Designing a minibinder against Hfx-Cass5

The target is a bacterial protein containing an integron cassette protein Hfx-Cass5 domain, and the sequence used here may be just one domain of it: MVQHIPNTTVDRIEAIGIDANGSLWVKPATKTFPMMYREGMEVHWDASRQCLYSPLPREWSYLQWFCQINRAAAEQGVALVVDSQTQWNNLDQHLRDEIVRTVNKADLSG

Its binding site spans helices, loops and a little strand, mixing aromatic and methionine side chains with glutamates and arginines. The starting binder has 64 residues and faces this site with two helices: QTVKELLKQFKKDLPKFTKKMIEFAKRIGINMEEAIKRFKEELAHFLKNFLKELIEVIKKELSQ

This is the structural model for those sequences.
Amino acid sequence: MVQHIPNTTVDRIEAIGIDANGSLWVKPATKTFPMMYREGMEVHWDASRQCLYSPLPREWSYLQWFCQINRAAAEQGVALVVDSQTQWNNLDQHLRDEIVRTVNKADLSG
Amino acid sequence: QTVKELLKQFKKDLPKFTKKMIEFAKRIGINMEEAIKRFKEELAHFLKNFLKELIEVIKKELSQ
Repeated sequence: MVQHIPNTTVDRIEAIGIDANGSLWVKPATKTFPMMYREGMEVHWDASRQCLYSPLPREWSYLQWFCQINRAAAEQGVALVVDSQTQWNNLDQHLRDEIVRTVNKADLSG
Repeated sequence: QTVKELLKQFKKDLPKFTKKMIEFAKRIGINMEEAIKRFKEELAHFLKNFLKELIEVIKKELSQ
């Protein structure tokens, strides 16, 4: 019997954006990730902003880094989801649509 | 959490971290020089945060 991994917790994405340096960040609504440094995925936790962030998208697109942030959170037992309350900061509409489509596709496949 | 428990976790985490960094470098196809540079930066970040965590555990044990 194949089961959903136990202990996976869903948390909302409160806000998502691109900062002045060009790095993608994701702010979870309730969870924190102070141990993210252990995962080796180039996703880090910023305690002052309470967000996960990635490096500049050198080889990867912003969508690929968004997916990496979600994978990194999942390694720590948290499935991050977008909803109608999610705040979008400094992301063009095309990227927003891609992120939403990617999250919805993951939900349907899950 | 004790110092012993934290060190046990570190022994599990460091090889996992290293493996993921190698797999990532291969997936994105960066050259050896760039891969080593990024690994050094990420390892420094890893060790800095582990040290902070270790110090906090030590402080807690000393206050017991």

All structures and binding effects described here are inferred by computation, not observed in experiments. Each step makes one or two mutations in the incumbent, the best binder so far. Both chains have an Arg38 and a Glu42.

Q: What does D13L do in the first helix?

A: It is predicted to boost binding, and the variant becomes the incumbent. Binder Asp13 forms a salt bridge with target Arg38, whereas leucine simply rests against that residue. Nearby binder side chains shift from target Gly40 to Met41. A nonpolar partner may suit the arginine's hydrocarbon stem.

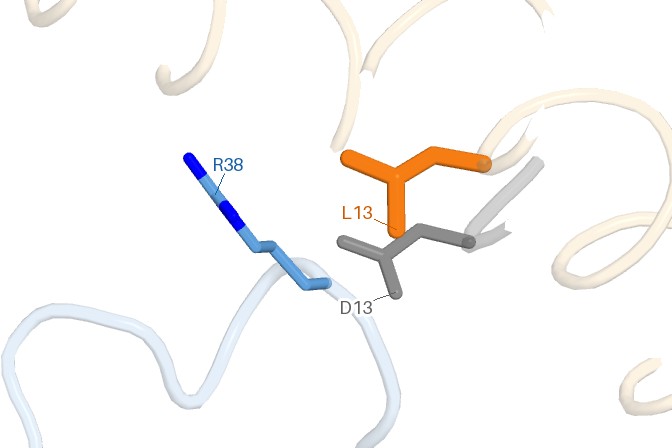
D13L beside target Arg38, with the old side chain gray, the new one orange and the target blue. Throughout, dashed lines are the polar contacts of just the one model drawn; a bond that most other predictions lack is treated as absent in the text.

Q: What about R38Y with N49L in the second helix?

A: The predicted effect is strongly negative, so the incumbent stays. Binder Arg38 pairs with target Glu42, and binder Asn49 touches target Tyr37. The variant cannot be placed reliably, leaving its contacts unknown. Losing the charge pair is a plausible cause, but either mutation could contribute.

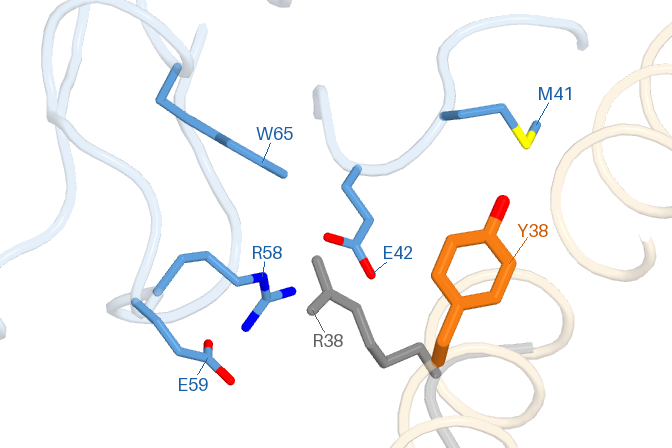
R38Y overlaid on the earlier pose, with target Met41, Glu42, Arg58, Glu59 and Trp65.

Q: How does M21W fare in the first helix?

A: It is predicted to be beneficial and is carried forward. Binder Met21 touches target Met41, while tryptophan reaches target Glu42 as well. Its broad ring probably covers this loop more fully.

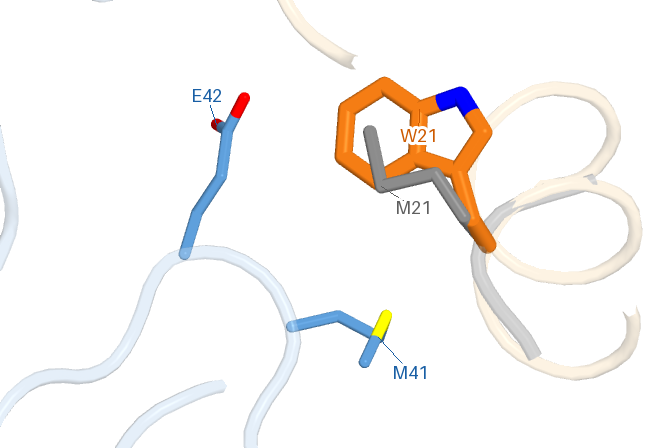
M21W with target Met41 and Glu42.

Q: What follows from R27K, late in the first helix?

A: It is predicted to be neutral and is not kept. Binder Arg27 donates a hydrogen bond to target Gln68, while lysine lies against target Trp60 instead. Both sit near the positive target Arg71, so the trade may be roughly even.

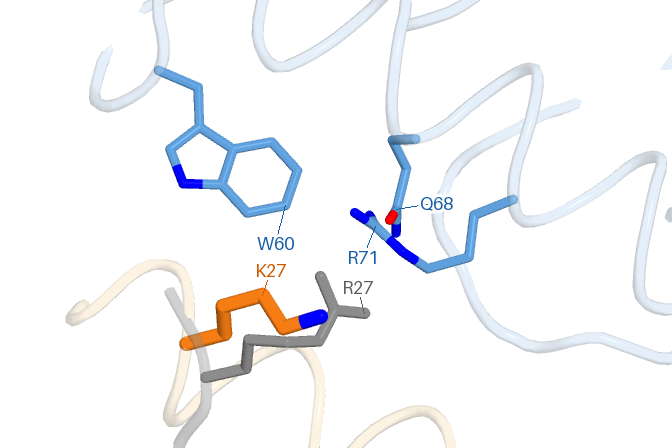
R27K with target Trp60, Gln68 and Arg71.

Q: What happens with R38V and E42K in the second helix?

A: Together they are predicted to diminish binding sharply and are discarded. Binder Arg38 forms salt bridges with target Glu42 and Glu59, and binder Glu42 hydrogen-bonds to target His44 and the backbone of target Glu42. No trustworthy pose emerges for the variant. Removing one charge and reversing another may disrupt this polar network.

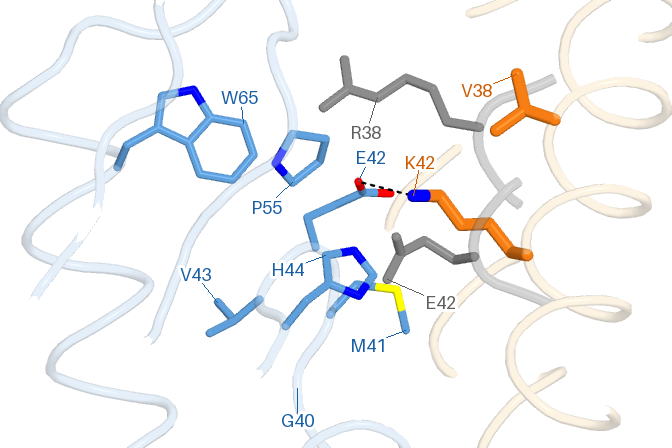
R38V and E42K with target Gly40 through His44, Pro55 and Trp65.

Q: And K16H with E53I, one in each helix?

A: The predicted effect is negative, and neither is kept. At binder position 16, a salt bridge to target Glu39 becomes a hydrogen bond. Binder Glu53 touches target Met35, hydrogen-bonds to target Tyr37 and pairs with target Arg38, while isoleucine only leans on the tyrosine. Either lost charge pair could matter.

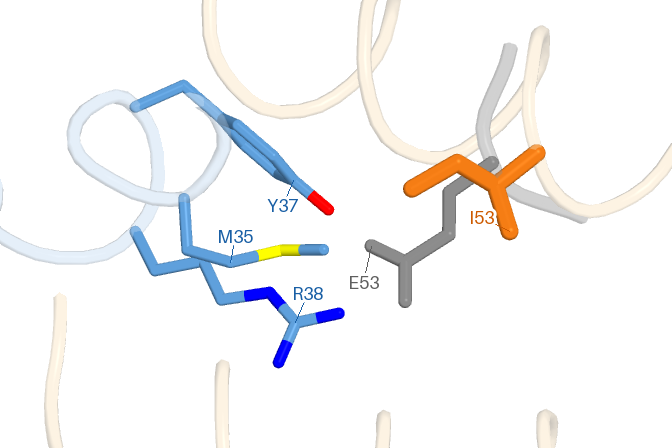
E53I with target Met35, Tyr37 and Arg38.

Q: What does K16R do in the first helix?

A: Predicted binding is essentially unchanged, and the incumbent stands. Arginine loses the lysine's close packing with target Glu39 but preserves the salt bridge, suggesting that either positive side chain serves.

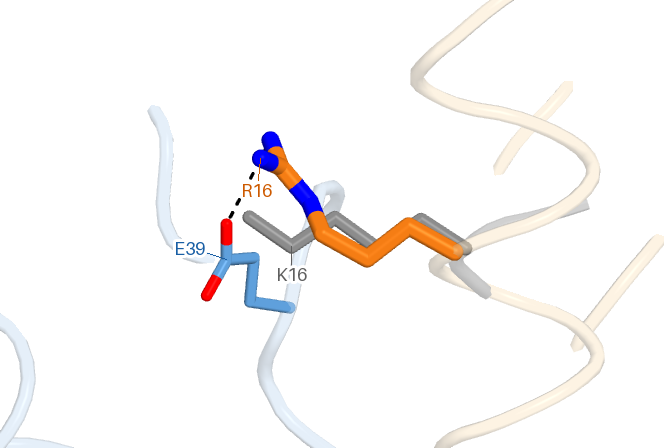
K16R with target Glu39.

Q: How do F17R and K20H fare in the same helix?

A: The pair is predicted to be deleterious and is dropped. Like the phenylalanine, binder Arg17 touches target Met41, and it adds a hydrogen bond to the backbone of target Gly40. Binder His20 also stays against target Met41 but lacks the lysine's salt bridges to target Glu39 and Glu75. That loss may outweigh the new bond, though the two mutations are not separated here.

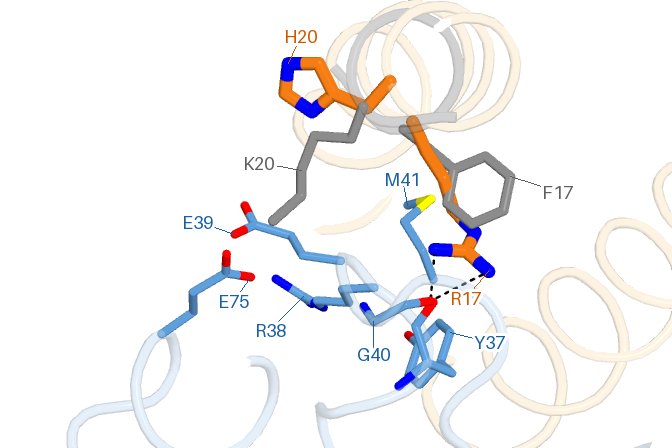
F17R and K20H with target Tyr37 through Met41 and Glu75.

Q: What comes of Q9E, early in the first helix?

A: It is predicted to be neutral, so glutamine remains. Binder Gln9 only grazes target Arg38, whereas glutamate forms a salt bridge with it. At the rim of an interface, competition from water may leave such a pair with little net value.

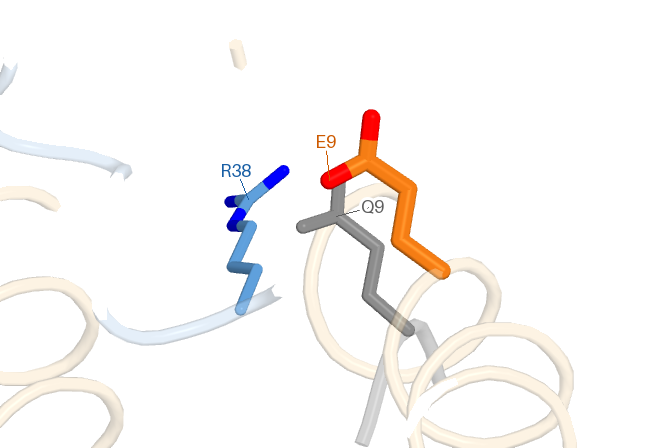
Q9E with target Arg38.

Q: What about R38A with F46N in the second helix?

A: They are predicted to diminish binding greatly and are not adopted. Binder Ala38 gives up the salt bridges to target Glu42 and Glu59 and hardly reaches the target. Binder Phe46 lies against target Tyr37 and Arg38, while asparagine keeps only the tyrosine, adding a hydrogen bond to its backbone. Both lost charge and lost bulk may count.

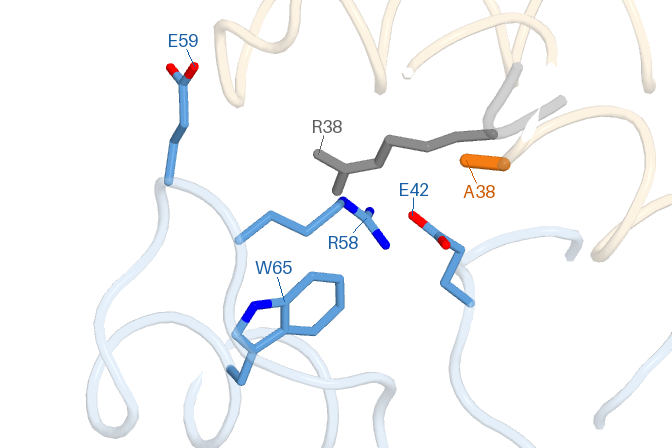
R38A with target Glu42, Arg58, Glu59 and Trp65.

Q: What is the effect of W21K in the first helix?

A: The predicted effect is strongly negative, and tryptophan stays. Lysine gains a salt bridge with target Glu42 but leaves target Met41. Binder Lys20 also loses its bridge to target Glu75, and binder Phe24 its contact with target Gln68. A new charge pair apparently cannot replace the ring's packing.

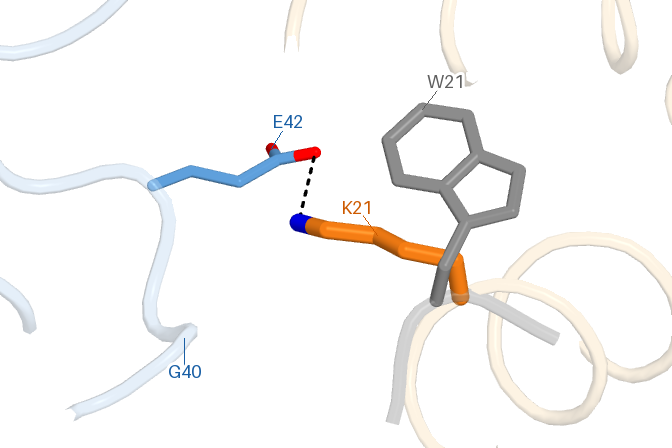
W21K with target Gly40 and Glu42, the old binder overlaid on the new pose.

Q: And K20F, one position earlier?

A: It is predicted to be highly deleterious and is rejected. Binder Lys20 bridges target Glu39 and Glu75, hydrogen-bonds to the former's backbone and touches target Met41. The variant's placement is too uncertain to describe, but phenylalanine can supply neither the charge nor the hydrogen bond, which likely explains the result.

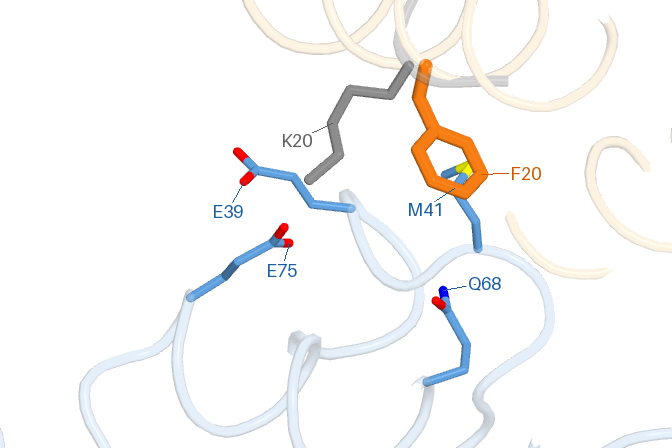
K20F overlaid on the earlier pose, with target Glu39, Met41, Gln68 and Glu75.

Q: How does E42Y fare in the second helix?

A: It is predicted to diminish binding severely, so the incumbent holds. Tyrosine keeps the backbone hydrogen bond to target Glu42 and reaches target Gly40, but loses the glutamate's hydrogen bond to target His44. Although binder Trp21 gains a bond to target Glu42, binder Phe24 and Arg27 leave target Gln68, and binder His45 leaves target Tyr37. The bulky ring may unsettle the wider fit.

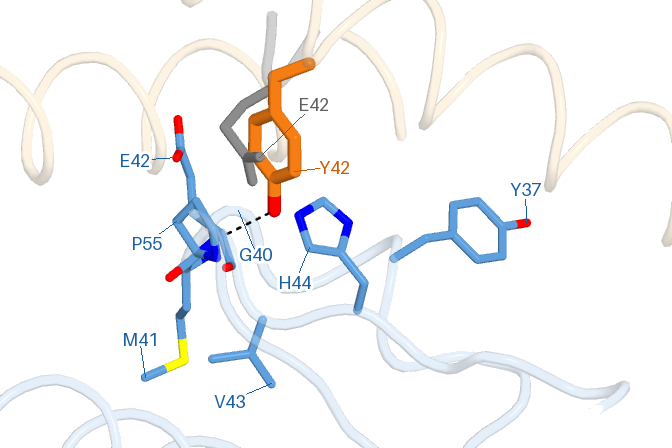
E42Y with target Tyr37, Gly40 through His44, and Pro55.

Q: What happens when K16R comes with N31S, in the loop between the helices?

A: The combination is predicted to boost binding and becomes the incumbent. Binder Arg16 retains the lysine's packing and salt bridge with target Glu39, and neither Asn31 nor Ser31 touches the target consistently. Binder Ile28 gains contact with target Trp65, while binder Lys20 loses its bridge to target Glu39. Since K16R alone is predicted to be neutral, the gain seems to need N31S, perhaps through loop shape, though the contacts do not settle this.

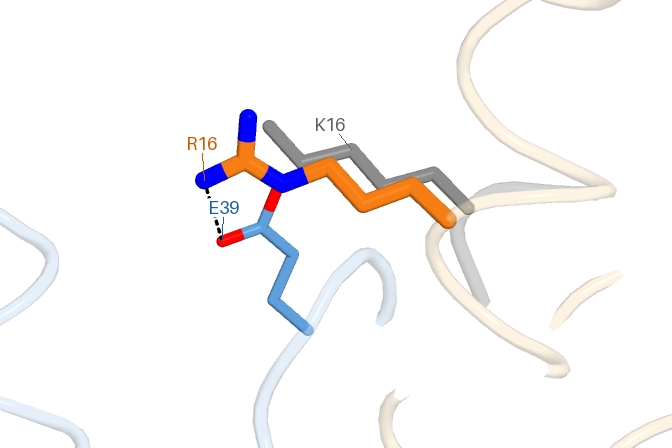
K16R beside target Glu39.

Q: What does W21Q do in the first helix?

A: Its predicted effect is strongly negative, and it is set aside. Glutamine touches target Gly40 in place of Met41 and Glu42, and binder Ile28 loses target Glu59 and Trp65. As with lysine, a slimmer polar side chain seems unable to support the surrounding fit.

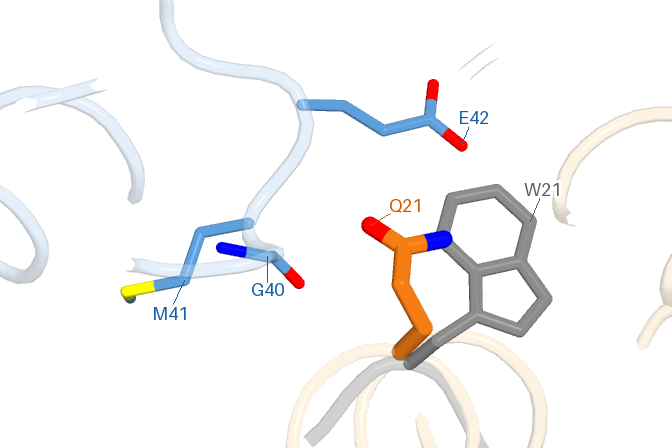
W21Q with target Gly40, Met41 and Glu42.

Q: What about R38I alone in the second helix?

A: It is predicted to be highly deleterious, so arginine stays. Isoleucine sits against target Glu42 and Arg58 but cannot form the salt bridges to target Glu42 and Glu59. Binder Phe24 and Ile28 lose target Trp65, and a new bridge from binder Glu41 to target Arg58 does not compensate. This step isolates binder Arg38 and suggests that its charge and reach matter.

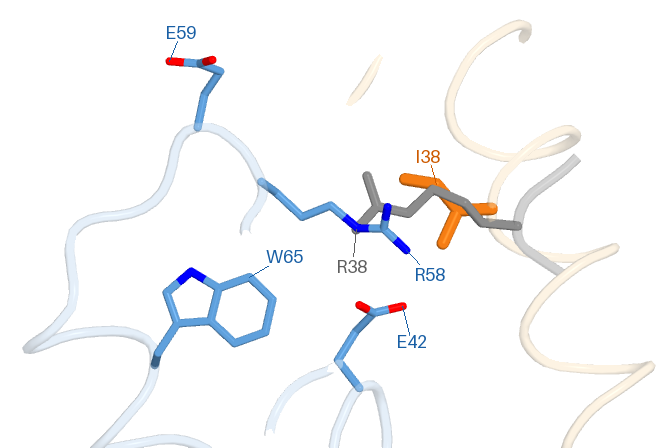
R38I with target Glu42, Arg58, Glu59 and Trp65.

Q: What follows from L13D, which restores the starting residue?

A: It is predicted to diminish binding, and leucine is retained. Aspartate trades packing against target Arg38 for a salt bridge, while binder Ile28 loses target Trp65 and binder Phe50 loses target Tyr37. As in the first step, nonpolar contact appears to suit this position better.

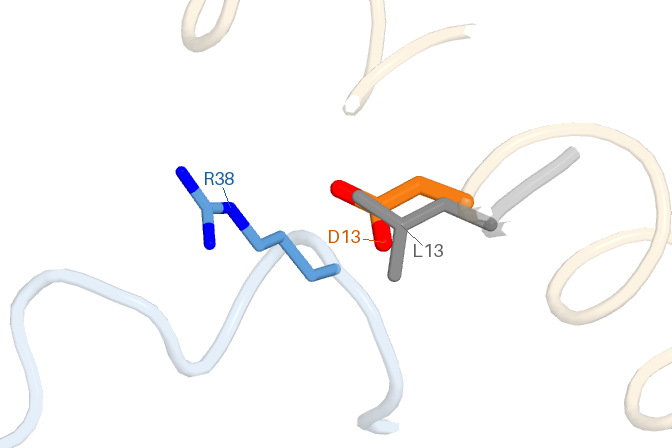
L13D with target Arg38.

Q: How do R27E in the first helix and I30Q in the loop fare?

A: The predicted effect is negative, and the incumbent is unchanged. Binder Glu27 forms a salt bridge with target Arg71 but gives up the arginine's contacts with target Trp60 and Gln68. Binder Gln30 loses the isoleucine's contact with target Glu59, and binder Arg38 loses its bridge to that same residue. These losses may outweigh the better charge match, though neither mutation can be blamed alone.

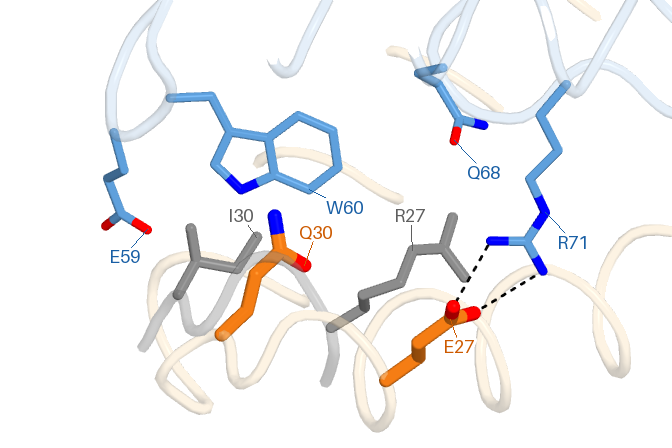
R27E and I30Q with target Glu59, Trp60, Gln68 and Arg71.

The best design overall carries D13L, K16R, M21W and N31S. Their combined predicted effect is strongly positive relative to the start, and the interface is modelled with confidence. Its sequence is: QTVKELLKQFKKLLPRFTKKWIEFAKRIGISMEEAIKRFKEELAHFLKNFLKELIEVIKKELSQ

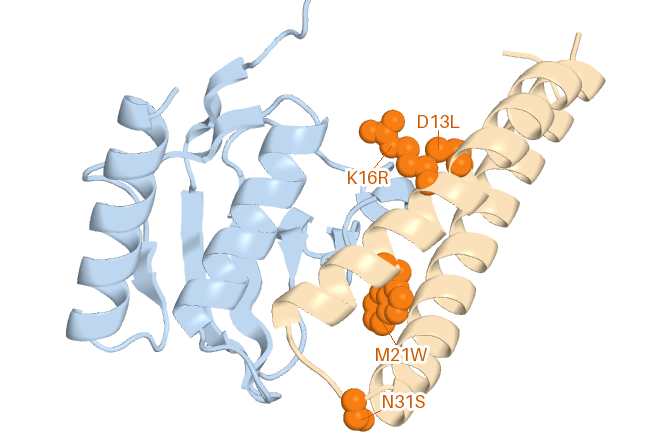
The final complex, with the target pale blue, the binder pale orange and side chains that differ from the start as orange spheres.

On the binder's first helix, the predictions favor leucine at 13 against target Arg38, tryptophan at 21 across target Met41 and Glu42, and positive side chains at 16 and 20 near target Glu39 and Glu75. Binder Phe24 and Ile28 cover target Trp60 and Trp65, although neither is varied here. Serine at binder position 31 is favored in company with Arg16.

On the second helix, they favor arginine at 38 facing target Glu42 and Glu59, and glutamate at 42 bonding to target His44. Binder Phe46 and Glu53, beside target Tyr37 and Arg38, also look worth keeping, though the evidence comes only from paired mutations. The predictions argue against uncharged replacements at binder positions 20 and 38, slimmer polar residues at 21, tyrosine at 42, and giving up good packing just to add a salt bridge.